# Antibody Fv mutations against a DUF1330 domain-containing protein

The target is a DUF1330 domain-containing protein from Pseudomonadota.

Target sequence: MVAYWIAALSADDMKPLEDYAKQARVAVDKYGGRSLSRLGRFKLLEGEFIGDKMAVIEFDSMEQAVACYNSPEYQKAKALRDGKTEGLFFVVEETD

Starting antibody Fv, numbered sequentially along each chain: VH: EVQLVQSGAEVKKPGSSVKVSCKASGGTLSNYTVSWVRQAPGQGLEWMGGINNMAGITNYAQKFQGRVTITADESTSTAYMELSSLRSEDTAVYYCARPNTFDDPQRMDSWGQGTLVTVSS VL: NFMLTQPHSVSESPGKTVTISCTRSSGSFGLDSVYWYQQRPGSAPTTVIYRDDKRPSGVPDRFSGSIDSSSNSASLTISGLKTEDEADYYCQSYDGRLRGTVFGGGTKLTVL

Here is the predicted structure of the unmutated complex.
């Protein structure tokens, strides 16, 4: 079942977010992710949320998406944004 | 350093197919992306597609979708590119390429020697 | 899909500095890495810059890469030009949506 890696992030400075995105691409590519949106703008239609950039990445399975997140390559990328971004990051499985 | 050795030059007629091999020695293709890039006489580099052996995914440039098939045989450390419905404009040198490390799959460090495919009537 | 645009040719004298540009039509070099390849006649390409500004072992430090996000362009700069630098140069970048790569059209460098 296809799974979607979804991150909605905010940051005061785009440089750390760009550095993170370039390094994260290494992990995403290794685990076969396909970028549908990379730090694209999103519009909040209702509710409350702190974030204005979204990454949406399609993986072949939930297991591959989670393996990518837990990989050494991704964790190295995540460190570049530590303390510099806020938001939510989760994986959702496609349903029949 | 891995060495990529490609199959020899081929002369083909329009409408036929060609299958080029790319064998790794001094290394492996397992877990590496293998890219296929061609270069027509006097022209630039053109990416055709690639196989990500870590993810088990094959991707093709839109221009070649439906005409190109890229595969790999781990037991022989060999990748293959097959191009069907050949036309004269498919005359080119065909290269395979692989990164030297796992941690940059878009990088093309080790290149095969190239395979000249000539399509003529 | 995006395109990478390079000048067709550039030339400069030995000992001088040349810059080869690579302009991206859509998306952002701020989010995507760029790679540079050198190709001499009759040979396969070789990597001179990877991930924007890094040099493989064996590439002289007179080769450098940079990104200008405001113009969405990348540059390969070669200082202290030598006649051996005469070659074709290609930029490359990746499209994560298509899981595919794009090459620039190539730039012929002549060292006069």
């Amino acid at each position: 079942m296809v799974a979607y890696w979804i991150a909605a992030l905010s940051a005061d400075d785009m440089k750390p977010l760009e550095d993170y995105a370039k390094q994260a691409r290494v992990a995403v590519d290794k685990y076969g992710g396909r970028s549908l949106s990379r730090l694209g703008r999103f519009k909040l239609l209702e509710g409350e949320f702190i974030g204005d950039k979204m990454a949406v990445i399609e993986f072949d399975s939930m297991e591959q998406a989670v393996a990518c997140y837990n990989s050494p390559e991704y964790q190295k990328a995540k460190a570049l944004r530590d303390g510099k971004t806020e938001g939510l990051f989760f994986v959702v499985e496609e349903t029949d | 350093e891995v060495q990529l050795v490609q199959s020899g030059a081929e002369v083909k007629k329009p409408g036929s197919s060609v299958k080029v091999s790319c064998k790794a020695s001094g290394g492996t293709l397992s877990n590496y992306t293998v890219s296929w890039v061609r270069q027509a006489p006097g022209q630039g580099l053109e990416w055709m597609g690639g196989i990500n052996n870590m993810a088990g995914i094959t991707n093709y440039a839109q221009k070649f979708q439906g005409r190109v098939t890229i595969t790999a045989d781990e037991s022989t450390s060999t990748a293959y590119m097959e191009l069907s419905s050949l036309r004269s404009e498919d005359t080119a040198v065909y290269y395979c390429a692989r990164p030297n490390t796992f941690d940059d799959p878009q990088r093309m460090d080790s290149w095969g020697q190239g395979t000249l495919v000539t399509v003529s009537s | 899909n995006f395109m990478l645009t390079q000048p067709h040719s550039v030339s400069e004298s030995p000992g001088k500095t040349v810059t080869i540009s690579c302009t991206r039509s859509s998306g952002s070099f701020g989010l995507d890495s760029v790679y540079w390849y050198q190709q001499r006649p009759g040979s396969a390409p070789t990597t001179v810059i990877y991930r924007d500004d890094k040099r493989p072992s064996g590439v002289p430090d007179r080769f450098s890469g940079s990104i200008d996000s405001s113009s969405n362009s990348a540059s390969l700069t070669i200082s202290g030009l030598k006649t051996e630098d005469e070659a074709d140069y290609y930029c490359q970048s990746y499209d994560g949506r298509l899981r595919g790569t794009v090459f620039g059209g190539g730039t012929k460098l002549t060292v006069l």

All structures and binding effects here are computed, and only experiments could confirm them.

## Light Y94L

What happens when leucine replaces light Tyr94, the CDR-L3 residue lying against target Arg25 and Asp29?

The variant comes out far behind the starting design in the prediction. It cannot be placed reliably on the target, so its contacts are unknown. A branched side chain may be a poor substitute for a flat ring against this helix.

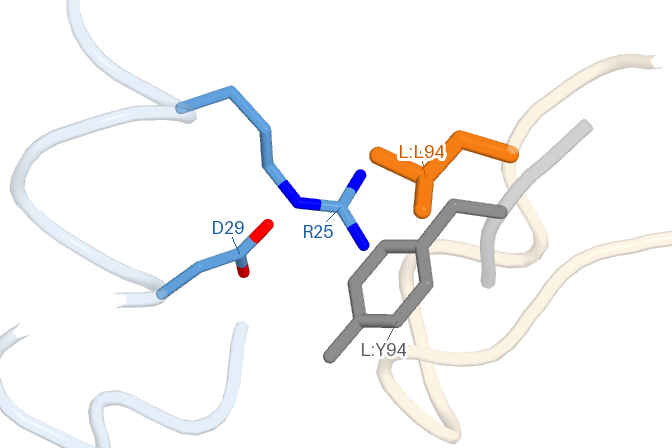
Light Y94L with target Arg25 and Asp29, showing the old side chain in gray, the new one in orange and target residues in blue. Throughout, dashed lines are the polar contacts of just the one model drawn; the discussion ignores those that don't recur across predictions.

## Light G30I

Light Gly30 in CDR-L1 only grazes target Glu18 and Lys22. What does isoleucine do there?

The modelled interaction is essentially unchanged, and the starting design remains the incumbent. Isoleucine rests against target Glu18, while heavy Met54 reaches target Tyr31 and light Leu31 reaches target Leu39. There seems to be room for a side chain, but the added contacts bring no clear benefit.

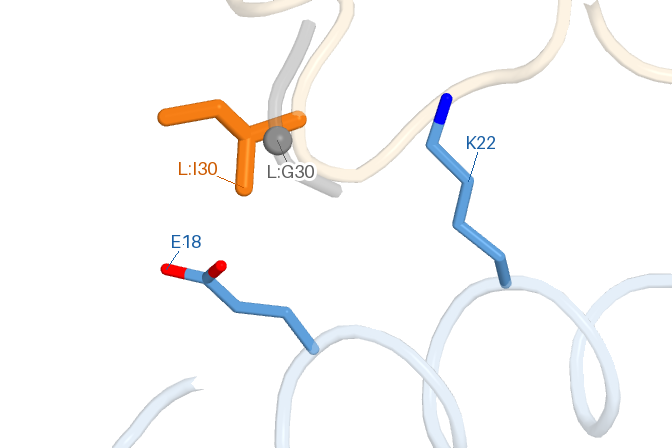
Light G30I with target Glu18 and Lys22.

## Light Y94F

How does phenylalanine fare in place of light Tyr94, against target Arg25 and Asp29?

It comes out about level in the prediction, so tyrosine stays. The ring still meets target Asp29, though no longer Arg25. Together with the leucine result, this suggests that the aromatic ring matters and the hydroxyl is dispensable.

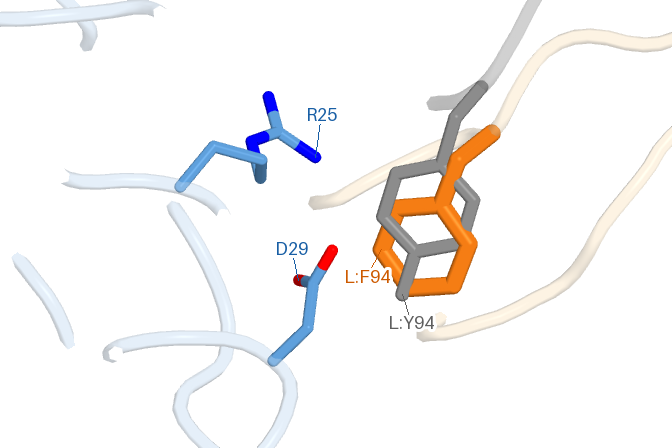
Light Y94F with target Arg25 and Asp29.

## Light S33D

Light Ser33 in CDR-L1 makes only glancing contact with target Lys22. What follows if it becomes aspartate?

The modelled interface improves greatly, and this variant becomes the incumbent. The aspartate forms salt bridges with target Lys22 and Arg25 and lies against the arginine. Light Arg51 also gains a hydrogen bond to the backbone of target Lys22. The likely reason is charge complementarity: these basic residues sit a helical turn apart, where a carboxylate can reach both.

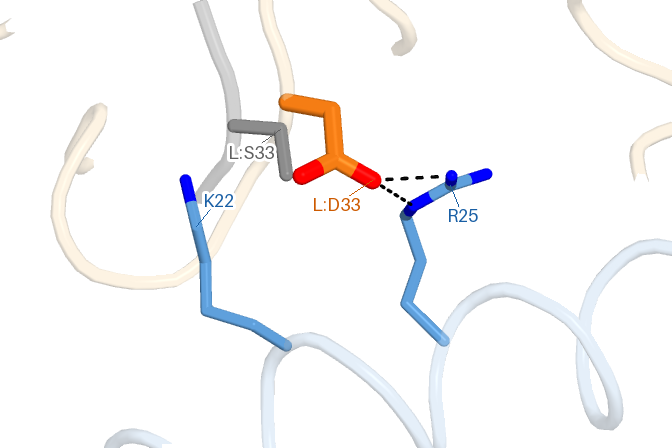
Light S33D with target Lys22 and Arg25.

## Light G30D

What does aspartate do in place of light Gly30, at the fringe of target Glu18 and Lys22?

This variant is predicted to bind far more weakly than the incumbent and is dropped. No dependable binding arrangement emerges. Since isoleucine is tolerated in the starting design, charge is a likelier cause than size, perhaps through repulsion from target Glu18 or the loop's own aspartates.

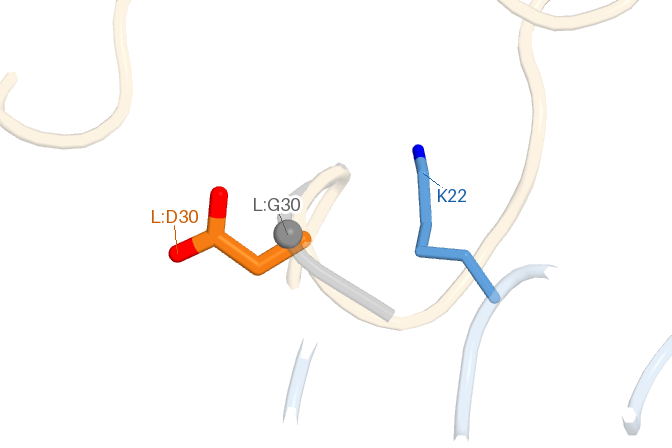
Light G30D laid onto the earlier design's pose, with target Lys22.

## Heavy M54F

Heavy Met54 in CDR-H2 rests against target Lys30. How does phenylalanine compare?

The modelled interaction gets stronger, and the mutation is carried forward alongside light S33D. The ring keeps the contact with target Lys30 and adds Tyr31. A broad, rigid side chain probably covers the lysine's hydrocarbon stem and the adjacent tyrosine better than flexible methionine does.

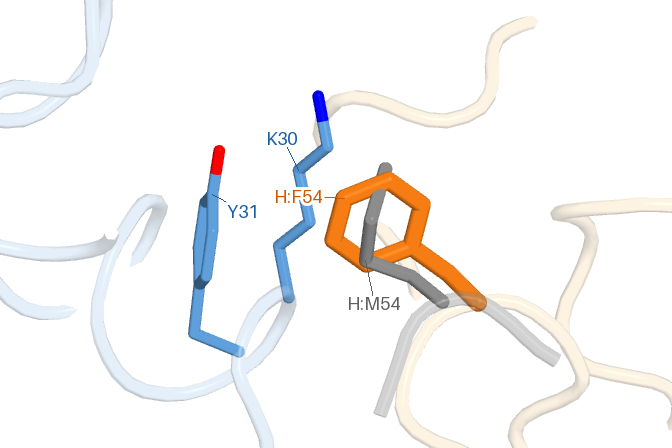
Heavy M54F with target Lys30 and Tyr31.

## Heavy N52H

What if histidine replaces heavy Asn52, which hydrogen-bonds from CDR-H2 to the backbone of target Asp29 and Lys30?

The modelled interface deteriorates sharply, and asparagine stays. Histidine touches the same residues without making those bonds. Light Tyr94 and Arg99 gain contacts, while heavy Ala55, heavy Pro105 and light Asp32 lose some. The bulkier ring likely cannot reproduce the amide's geometry and disturbs the wider fit.

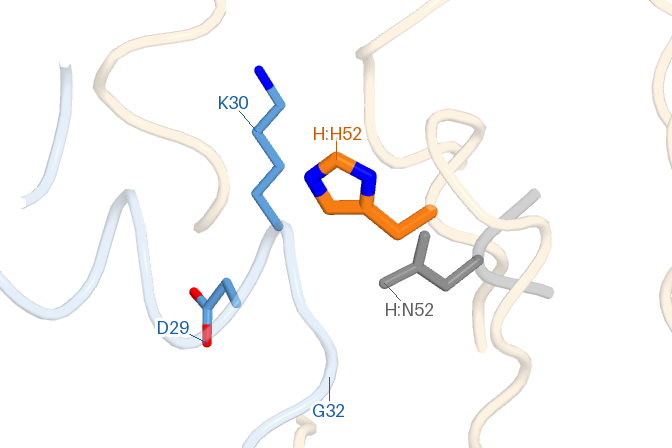
Heavy N52H with target Asp29, Lys30 and Gly32.

## Heavy D103H

Heavy Asp103 in CDR-H3 lies against target Glu73, bringing like charges close together. What is the effect of histidine here?

The variant falls far behind in the prediction and is set aside. Its position on the target is uncertain, so contacts cannot explain the loss. Removing an apparent repulsion does not necessarily help.

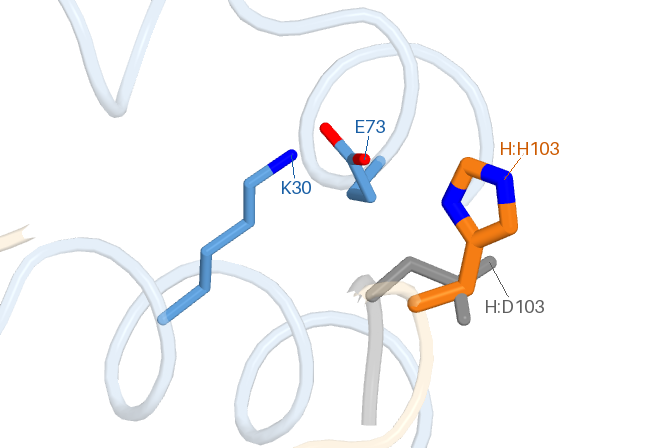
Heavy D103H laid onto the earlier design's pose, with target Lys30 and Glu73.

## Heavy A55D

In the incumbent, heavy Ala55 of CDR-H2 sits against target Tyr31. How does the design respond to aspartate?

Binding is predicted to be much weaker, so alanine is kept. The complex has no trustworthy modelled arrangement. A larger, charged group may fit badly where a methyl group meets the tyrosine.

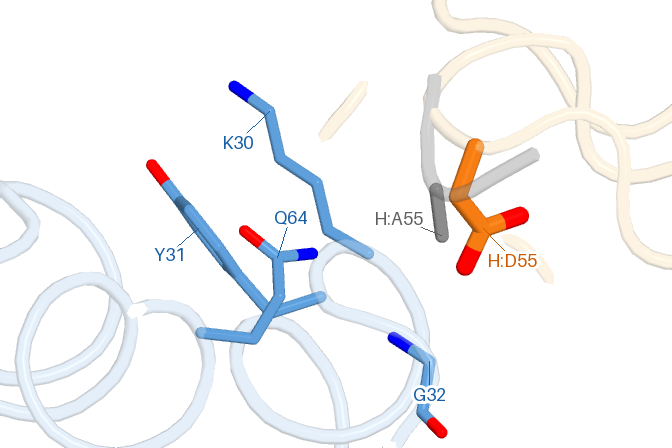
Heavy A55D with target Lys30, Tyr31, Gly32 and Gln64.

## Heavy A55V

What does valine do in place of heavy Ala55, next to target Tyr31?

The modelled interaction gets far weaker, and the incumbent stands. Valine loses the tyrosine and merely brushes target Ser35, which suggests that the antibody has shifted. With both a charged and a nonpolar replacement faring badly, limited space is the simplest inference.

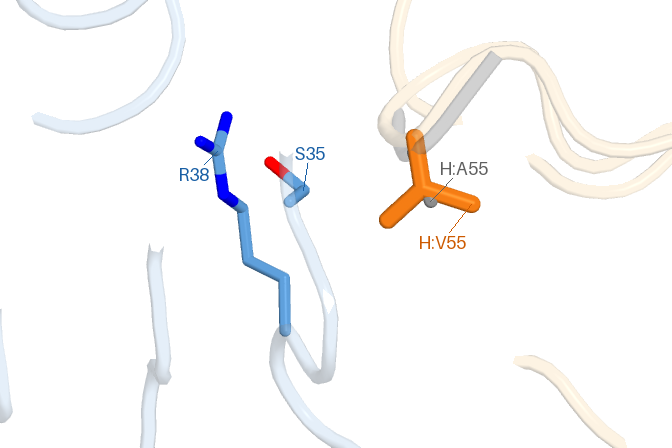
Heavy A55V with target Ser35 and Arg38, the old binder laid onto the new pose.

## Heavy D103G

What happens when glycine replaces heavy Asp103, removing the side chain that meets target Glu73?

The modelled interface deteriorates severely, and aspartate is retained. There is no reliable structure from which to read contacts. Both histidine and glycine remove the like-charge pairing, so aspartate may offer something that outweighs it, such as support for the shape of CDR-H3.

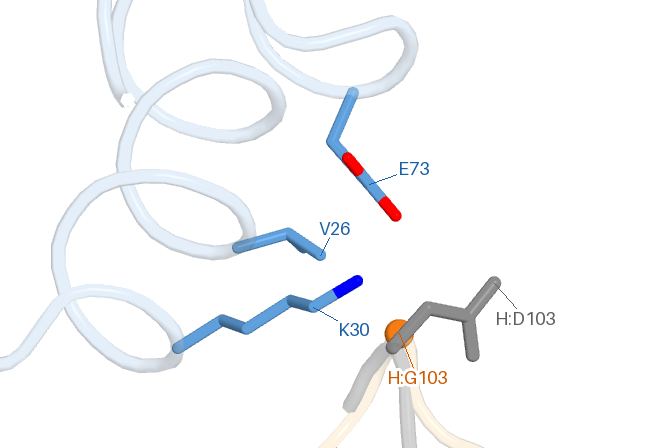
Heavy D103G laid onto the earlier design's pose, with target Val26, Lys30 and Glu73.

## Light L31I

Light Leu31 in CDR-L1 touches target Glu18 and Leu39, and its backbone hydrogen-bonds to target Arg38. How does its isomer isoleucine fare?

It comes out far behind in the prediction and is not kept. The model finds no convincing placement for the variant. Isoleucine branches closer to the backbone, which may distort a stretch of loop that engages the target through both main chain and side chain.

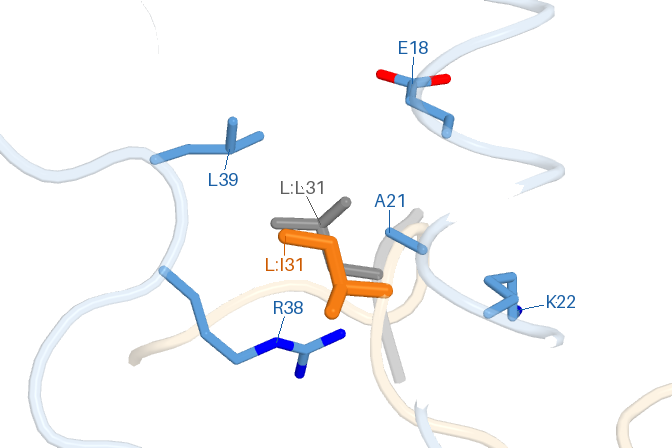
Light L31I laid onto the earlier design's pose, with target Glu18, Ala21, Lys22, Arg38 and Leu39.

## Heavy F102E

Heavy Phe102 in CDR-H3 just skims target Lys30. What does glutamate change?

The variant is predicted to bind more tightly and becomes the incumbent. Glutamate also only skims the lysine, so direct contacts do not explain this step. Longer-range attraction to the positive charge is one possibility, and removal of an underused hydrophobic ring is another.

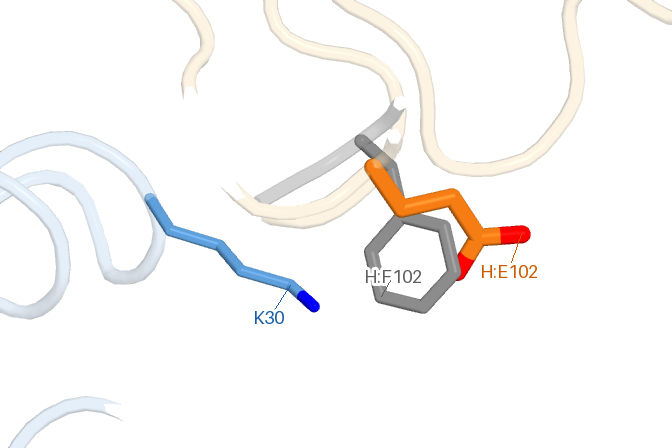
Heavy F102E with target Lys30.

## Light D52G

Light Asp52 in CDR-L2 forms a salt bridge with target Lys22. What follows when it becomes glycine?

The modelled interaction gets weaker, so aspartate stays. Glycine makes no lasting contact with the target. Light Phe29 and Leu31 lose their backbone hydrogen bonds, and the leucine leaves target Leu39. New CDR-L1 contacts with target Lys22 and a salt bridge from light Arg99 to target Asp60 apparently do not compensate. The original bridge may help align the neighbouring loop with the target.

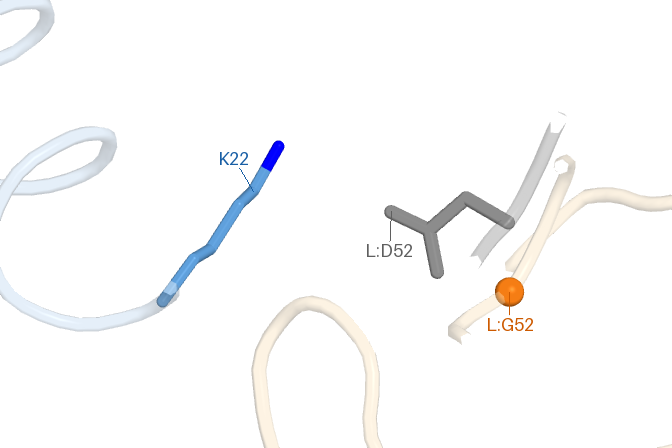
Light D52G with target Lys22.

## Light F29N

Light Phe29 in CDR-L1 hydrogen-bonds through its backbone to target Lys22. What does asparagine do in its place?

This variant is predicted to bind more weakly and is not carried forward. Asparagine bonds to the backbone of target Arg38 instead, and light Arg99 pairs with target Asp60. Meanwhile light Leu31 loses target Leu39, and light Asp32 loses its backbone bond to target Lys22. The phenyl ring probably supports the loop's shape from within.

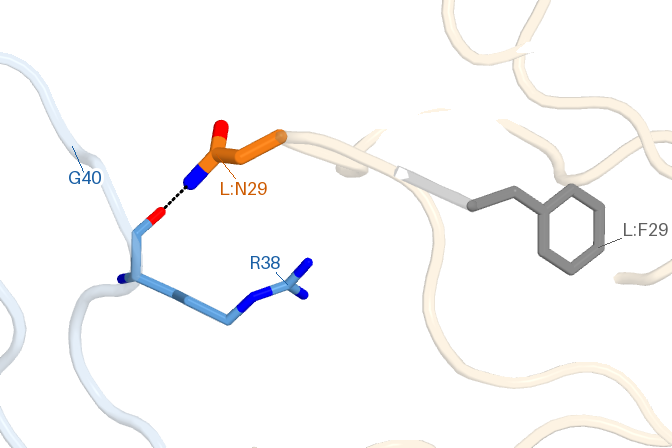
Light F29N with target Arg38 and Gly40, the old binder laid onto the new pose.

## Light S33D, heavy M54F and heavy F102E together

Which design is best overall?

The one carrying these three mutations comes out far ahead of the start in the prediction, and its interface is modelled with confidence.

Its sequence is: VH: EVQLVQSGAEVKKPGSSVKVSCKASGGTLSNYTVSWVRQAPGQGLEWMGGINNFAGITNYAQKFQGRVTITADESTSTAYMELSSLRSEDTAVYYCARPNTEDDPQRMDSWGQGTLVTVSS VL: NFMLTQPHSVSESPGKTVTISCTRSSGSFGLDDVYWYQQRPGSAPTTVIYRDDKRPSGVPDRFSGSIDSSSNSASLTISGLKTEDEADYYCQSYDGRLRGTVFGGGTKLTVL

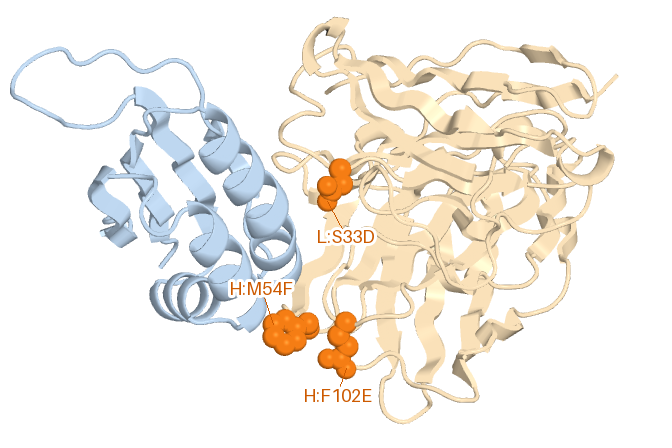
The whole final complex, with the target in pale blue, the binder in pale orange and side chains that differ from the start as orange spheres.

What does this target want from a binder?

The predictions favor acidic light-chain residues facing target Lys22, Arg25 and Arg38. Light Asp32 pairs with the arginines and light Asp52 with the lysine. Aspartate is also strongly favored at light 33, although in the final model it rests against target Lys22 without its earlier salt bridges. Around them, the preferred light-chain residues are phenylalanine at 29, leucine at 31 and an aromatic ring at 94. Light Gly96, Arg97 and Arg99 add hydrogen bonds along target Gly32 to Ser35, but no step tests them.

Near target Asp29, Lys30 and Tyr31, the predictions favor a heavy chain with a backbone-bonding asparagine at 52, phenylalanine at 54 and a small alanine at 55. In CDR-H3, heavy Pro105 and Gln106 also meet target Asp29, and acids are preferred at heavy 102 and 103 for reasons the contacts leave open.

The predictions argue against enlarging heavy Asn52 or Ala55, putting an acid at light 30, or branching next to the backbone at light 31. They also disfavor removing the rings at light 29 and 94 or the carboxylates at light 52 and heavy 103.